Student: The target is the Phage-Barnase-EndoU-ColicinE5/D-RelE like nuclease 2 domain-containing protein from Saganbacteria.

Target sequence: MVKHYKTVFGEKIYLTDDNWRHVVERHPEVETYLSKIEEVLKLPDFVKLSRRDSSVHLYYKFYHEVYKGKYILVVVNNSKKYISTIFITDKIKLGETIWIKK

Starting minibinder: GFNIPKSLLPPGAKAKLSIGDPEELPNGNYEVSVQAYVVVRGEVVYYEKRIYEGESLEEILEMVQKDAKIPSDYRKVLVYDPDIESYLLFIEPQ

The two are predicted to dock like this:
Amino acid sequence: MVKHYKTVFGEKIYLTDDNWRHVVERHPEVETYLSKIEEVLKLPDFVKLSRRDSSVHLYYKFYHEVYKGKYILVVVNNSKKYISTIFITDKIKLGETIWIKK
Amino acid sequence: GFNIPKSLLPPGAKAKLSIGDPEELPNGNYEVSVQAYVVVRGEVVYYEKRIYEGESLEEILEMVQKDAKIPSDYRKVLVYDPDIESYLLFIEPQ
């Protein structure tokens, strides 16, 4: 199965079952937050460019209920339009902010 | 340090330490946040965060690995994840 999401920029982004399996293998703690991906992409707190690859967009949204307050980070390959990984973090990568919630 | 005894590792449990990016401190050392997760059937049943300080990321990685106490029939596997540009320490049965 392939899931599709629309981002705050109006871009269509894919998540395949193979990608999801890979994400959960490396980050098993994100498995219960599959339902949050839509919200993070559509209504992020902010979006950053990766410093290593400007085609990679980092969508951050903070959730108080996630392990006493963490960001869910959705990493998007914007040139190929897929989710490369999902990660839970309390740290924000350095990089250009390309969108921020008012 | 982290202590992950056998009682936290029922069958099917997945244990991982997420090792964050180094942040430089005013004294020239680096600080790294490390978060331990144990997941059973997709649910996190254990979470702990610790802060490490050292002169380099390499030194901190060694401290985290040495510091973590795990059952003797388990091993620690350090992996670099290029998608998040940071290290993961998996705790797996031997």
């Amino acid at each position: 199965m392939v899931k599709h999401y629309k981002t705050v920029f109006g871009e269509k982004i894919y998540l395949t079952d193979d990608n999801w399996r890979h994400v959960v293998e490396r980050h098993p703690e994100v498995e219960t937050y599959l339902s949050k991906i839509e919200e993070v992409l559509k209504l992020p707190d902010f979006v950053k460019l990766s410093r290593r690859d400007s085609s990679v967009h980092l969508y951050y949204k903070f959730y108080h209920e996630v392990y006493k307050g963490k960001y869910i980070l959705v990493v998007v390959n914007n040139s190929k339009k897929y989710i490369s990984t999902i990660f839970i973090t309390d740290k924000i990568k350095l990089g250009e902010t390309i969108w921020i919630k008012k | 340090g982290f202590n992950i005894p056998k009682s936290l590792l029922p069958p099917g449990a997945k244990a991982k330490l997420s090792i964050g990016d180094p942040e430089e401190l005013p004294n020239g050392n680096y600080e790294v946040s490390v978060q331990a997760y144990v997941v059973v059937r997709g649910e996190v049943v254990y979470y702990e965060k610790r802060i490490y300080e050292g002169e380099s990321l390499e030194e901190i990685l060694e401290m985290v690995q040495k510091d973590a106490k795990i059952p003797s029939d388990y091993r620690k596997v350090l992996v670099y994840d290029p998608d998040i540009e940071s290290y993961l320490l998996f705790i797996e049965p031997q």

Tutor: All structures and binding changes here are computed predictions, not laboratory measurements.

Student: The first round changes binder K to P at position 14 and D to N at 81. K14 rests against target P28, and D81 hydrogen-bonds to target H27. How would this change the interaction?

Tutor: It would weaken it greatly, the model predicts. No reliable pose emerges, so contacts cannot explain why. Proline may disrupt its strand, and asparagine removes a charge, but their effects are inseparable here.

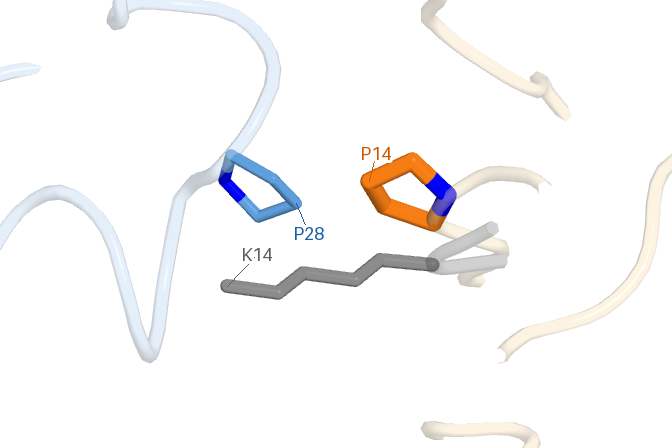
K to P at position 14 near target P28, with the old side chain gray, the new one orange and the target blue. In every panel, a dashed line is a polar contact in that particular model; only those that persist from model to model count as bonds in the text.

Student: Next, D to N at position 81 comes with I to V at 84. Binder I84 touches target H27 and F87, and its backbone bonds to target K93. Is this an improvement or a regression over the reference, our best design so far?

Tutor: A large predicted regression, again without a trustworthy pose. Both rounds replace D81, casting suspicion on that substitution without isolating it.

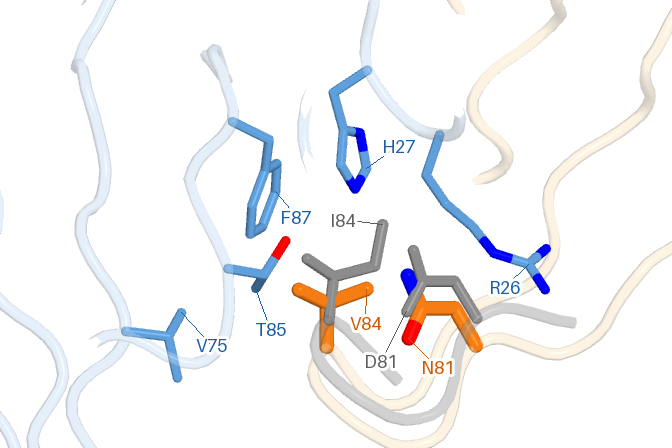
I to V at position 84 and D to N at 81, near target R26, H27 and F87.

Student: Binder D21 forms a salt bridge with target K93, and binder F90 lies against target R26. What's the verdict on D to E at position 21 with F to M at 90?

Tutor: Unfavourable, with weaker predicted binding. E21 keeps the bridge, but M90 only grazes target E25 and R26. A flat ring may suit the arginine better than a flexible chain.

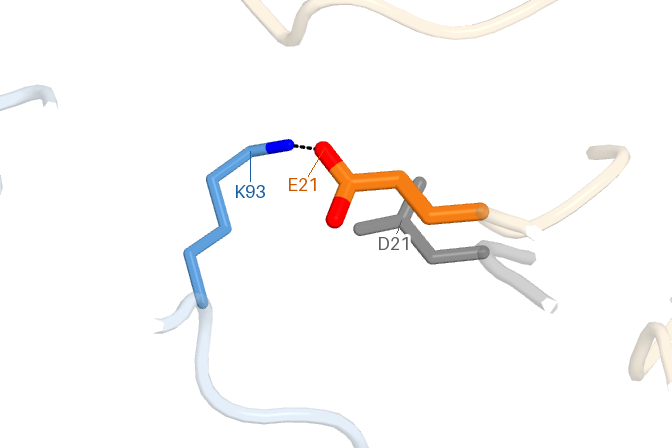
D to E at position 21, beside target K93.

Student: Binder Y37 contacts target E29 and Y67, while binder L88 meets target R26 and H27. How would Y to N at position 37 with L to W at 88 change the interaction?

Tutor: It would be expected to weaken it greatly. N37 makes no lasting contact, and W88 lies against target H27 and F87. The pose shifts, gaining some contacts but losing others, including binder E23's bridge to target K91. Shrinking one side chain while enlarging another probably upsets the fit.

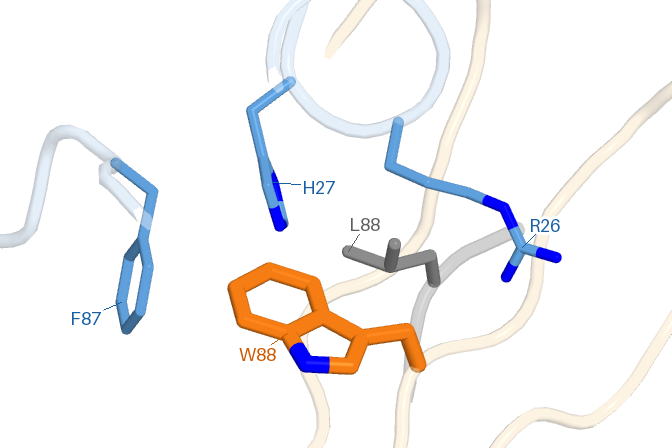
L to W at position 88, near target R26, H27 and F87.

Student: Now come K to R at position 14, beside target P28, and Q to H at 35, where glutamine only brushes target K70, I88, T89 and D90. Improvement or regression?

Tutor: A predicted improvement, and both enter the reference. R14 keeps the P28 contact and hydrogen-bonds to the backbone of target V24 and E25, while H35 bonds to target D90. Arginine's extra donors and histidine's pairing with an acid could each contribute.

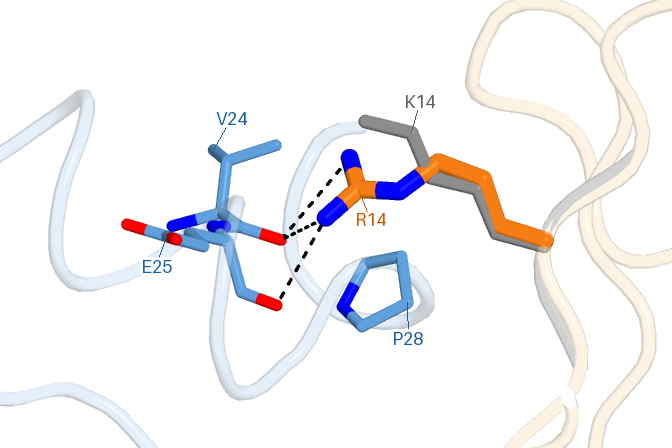
K to R at position 14, near target V24, E25 and P28.

Student: Binder S18 sits against target F87. What's the verdict on S to N at position 18?

Tutor: Favourable: predicted binding improves, and N18 is carried forward. It still touches F87 and adds a hydrogen bond to target E29, probably because the amide reaches farther than serine's hydroxyl. Other contacts adjust, with binder R14 losing its bond to target V24, but the gain belongs to this one substitution.

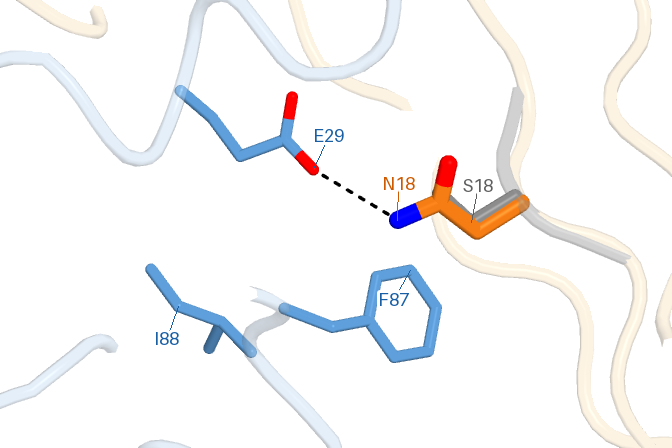
S to N at position 18, near target E29, F87 and I88.

Student: Binder D81 now bridges to target R26 as well as bonding to H27. Binder E85 bridges to target R52 and bonds to target S50 and K93. How would D to P at position 81 with E to R at 85 change the interaction?

Tutor: It would weaken it sharply in the model, leaving no dependable pose. Removing acids beside target arginines while adding positive charge plausibly spoils the attraction, and proline may distort its strand.

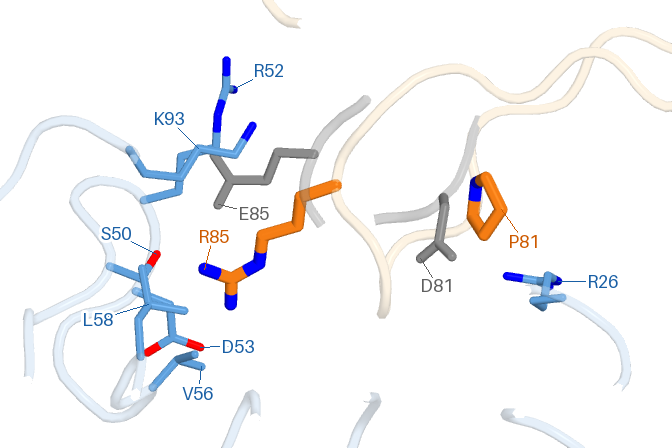
E to R at position 85 and D to P at 81, overlaid on the reference pose near target R26, S50, R52 and K93.

Student: Binder K16 bonds to target H27 and the R26 backbone, touches P28 and bridges to E29. Is K to L at position 16, with D to S at 21 opposite target K93, an improvement or a regression?

Tutor: A large computed regression. L16 retains only the P28 contact, and S21 hardly reaches K93. Both positions lose salt bridges, and leucine's side chain cannot hydrogen-bond, which together likely explains the drop.

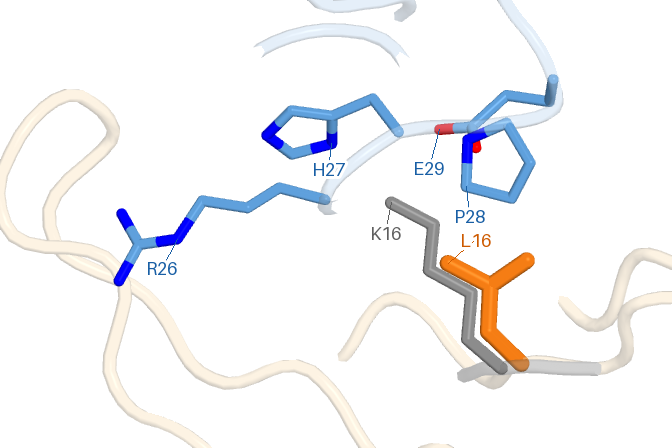
K to L at position 16, near target R26, H27, P28 and E29.

Student: Binder E23 bridges to target K91, and binder Y47 leans on and hydrogen-bonds to target K70. What's the verdict on E to W at position 23 with Y to F at 47?

Tutor: Unfavourable, with weaker modelled binding. W23 finds no stable partner, and F47, lacking the hydroxyl, only skims K70. The lost charge pair may matter, though either substitution could be responsible.

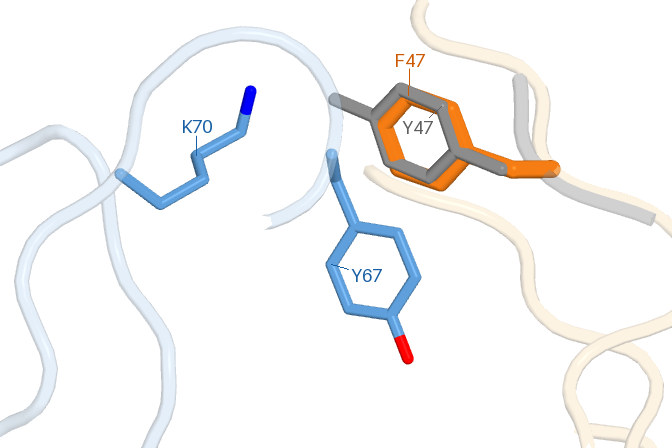
Y to F at position 47, near target Y67 and K70.

Student: How would D to T at position 81 with I to T at 84 change the interaction? In the reference, D81 engages target R26 and H27, and I84 meets target F87 and K93.

Tutor: It would weaken it greatly, by prediction. T84 keeps both partners, whereas T81 has no persistent contact. That points again toward needing aspartate at 81, although a more polar residue beside F87 may also cost something.

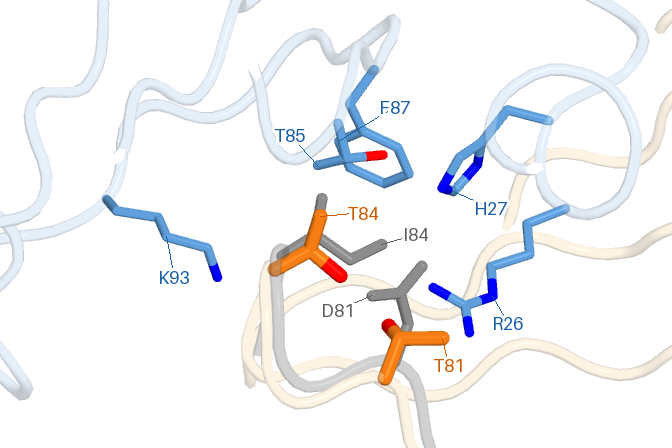
I to T at position 84 and D to T at 81, near target R26, H27, F87 and K93.

Student: Binder S33 scarcely reaches target K91. Is S to T at position 33 an improvement or a regression?

Tutor: Neither; it is predicted to perform on par, so S33 stays. Threonine makes fuller contact with K91, but its extra methyl group apparently adds too little to matter.

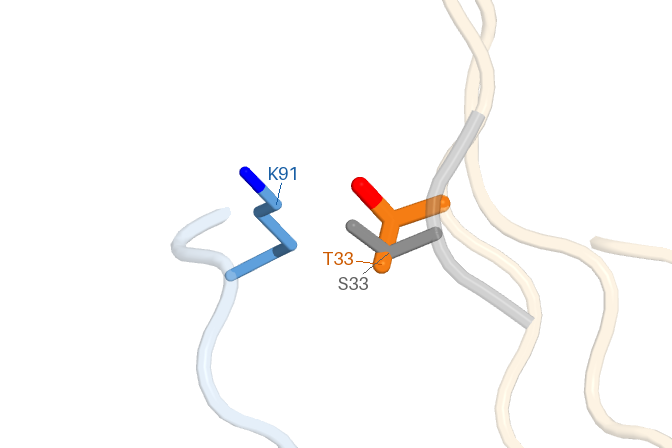
S to T at position 33, beside target K91.

Student: What's the verdict on Y to K at position 37 with Y to I at 47? The first tyrosine lies against target E29 and Y67, the second against target K70.

Tutor: Unfavourable, with far weaker predicted binding and no credible pose to interpret. Both variants replacing Y37 fare badly, suggesting its ring matters, though neither changes it alone.

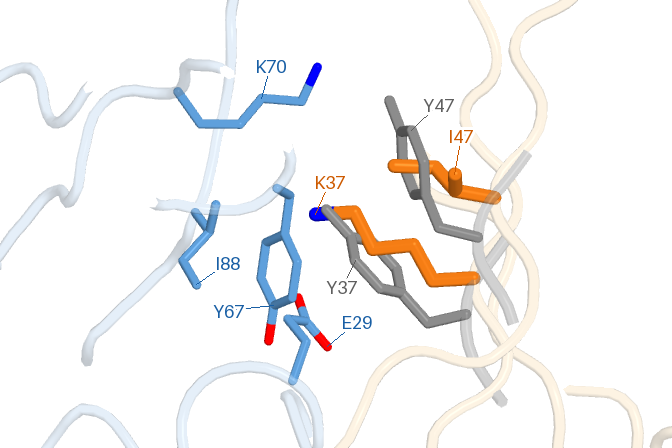
Y to K at position 37 and Y to I at 47, near target E29, Y67 and K70.

Student: Binder V44 also touches target E29 and Y67. How would V to S at position 44, with I to M at 84 beside target F87 and K93, change the interaction?

Tutor: It would be expected to weaken it greatly. M84 keeps its partners and adds target L73 and T85, while S44 retains only Y67. Losing valine's nonpolar bulk may hurt, or methionine may fit poorly despite reaching farther.

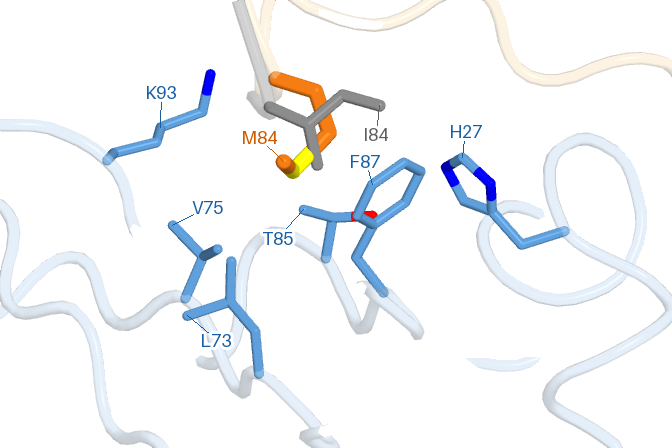
I to M at position 84, near target L73, T85, F87 and K93.

Student: Next are Y to L at position 47, removing the tyrosine bonded to target K70, and S to Q at 86, where serine just brushes target K93. Improvement or regression?

Tutor: A predicted improvement, and both join the reference. L47 settles against target Y67, Q86 hydrogen-bonds to K93, and binder D83 gains a bridge to target R26. Nonpolar contact and glutamine's longer reach may both help, and the K70 bond appears dispensable in this combination.

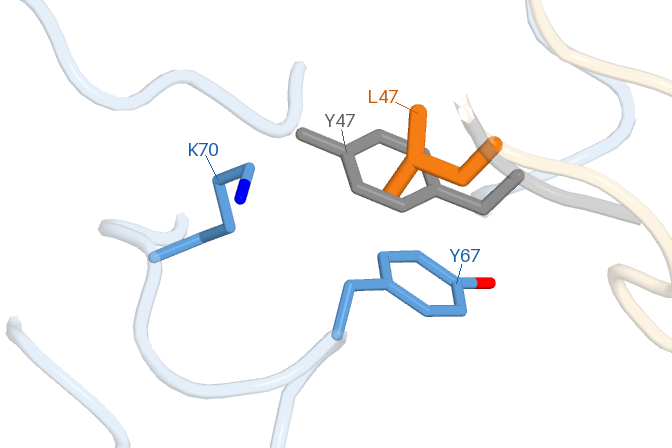
Y to L at position 47, near target Y67 and K70.

Student: What's the verdict on V to I at position 44, against target E29 and Y67, with E to K at 85, against target R52?

Tutor: Unfavourable, with weaker computed binding. I44 adds target P28, and K85 still touches R52. Placing lysine beside arginine plausibly causes repulsion, although the bulkier isoleucine could share the blame.

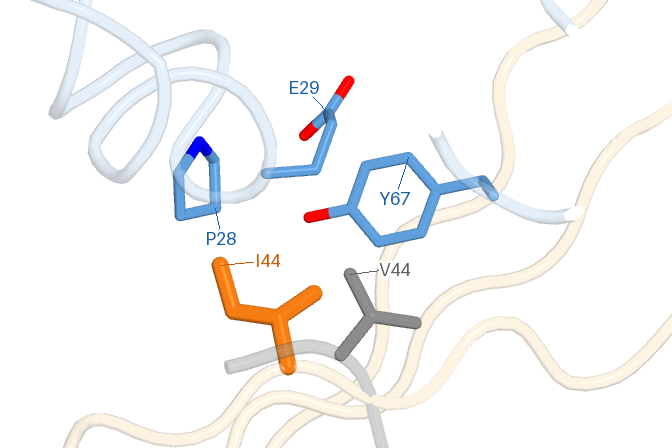
V to I at position 44, near target P28, E29 and Y67.

Student: How would K to R at position 16 with I to L at 84 change the interaction? K16 engages target R26 through E29, and I84 meets target F87 and K93.

Tutor: It likely wouldn't change it, the model suggests, so the reference stands. R16 keeps the P28 contact but trades lysine's polar partners for target E25, through a salt bridge and a backbone bond. L84 keeps its contacts and adds target T85. Preserving charge and hydrophobicity may explain the tolerance.

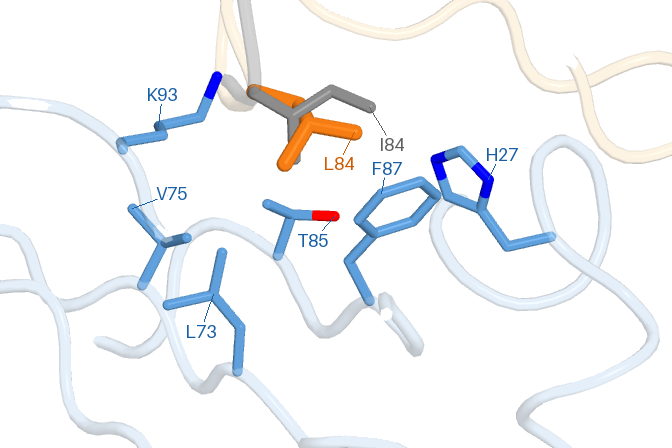
I to L at position 84, near target T85, F87 and K93.

Student: Which design is best overall?

Tutor: The one carrying R14, N18, H35, L47 and Q86. Its interface is confidently modelled, and its predicted binding is far better than the starting design's.

Its sequence: GFNIPKSLLPPGARAKLNIGDPEELPNGNYEVSVHAYVVVRGEVVYLEKRIYEGESLEEILEMVQKDAKIPSDYRKVLVYDPDIEQYLLFIEPQ

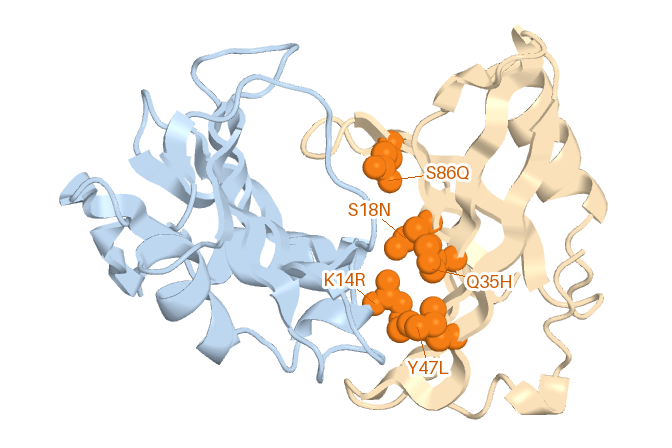
The final complex, with the target pale blue, the binder pale orange and the substituted side chains as orange spheres.

Student: What does this target want from a binder?

Tutor: The predictions favour hydrogen-bond donors facing target E25 through E29: arginine at binder position 14, a positive side chain at 16 and asparagine at 18, the only gain shown in isolation. They favour acids at binder 21, 23, 81, 83 and 85 opposite the target's lysines and arginines, especially D81 beside target R26 and H27. Binder H35 and Q86 supply polar partners for target D90 and K93.

Around target Y67, they favour binder Y37 with nonpolar V44 and L47. Isoleucine or leucine at 84 suits target F87, and a ring at 90 suits target R26. They discourage proline in the contacting strands, removing or reversing paired charges, and making nonpolar contacts polar, though these warnings rest on substitutions made in pairs.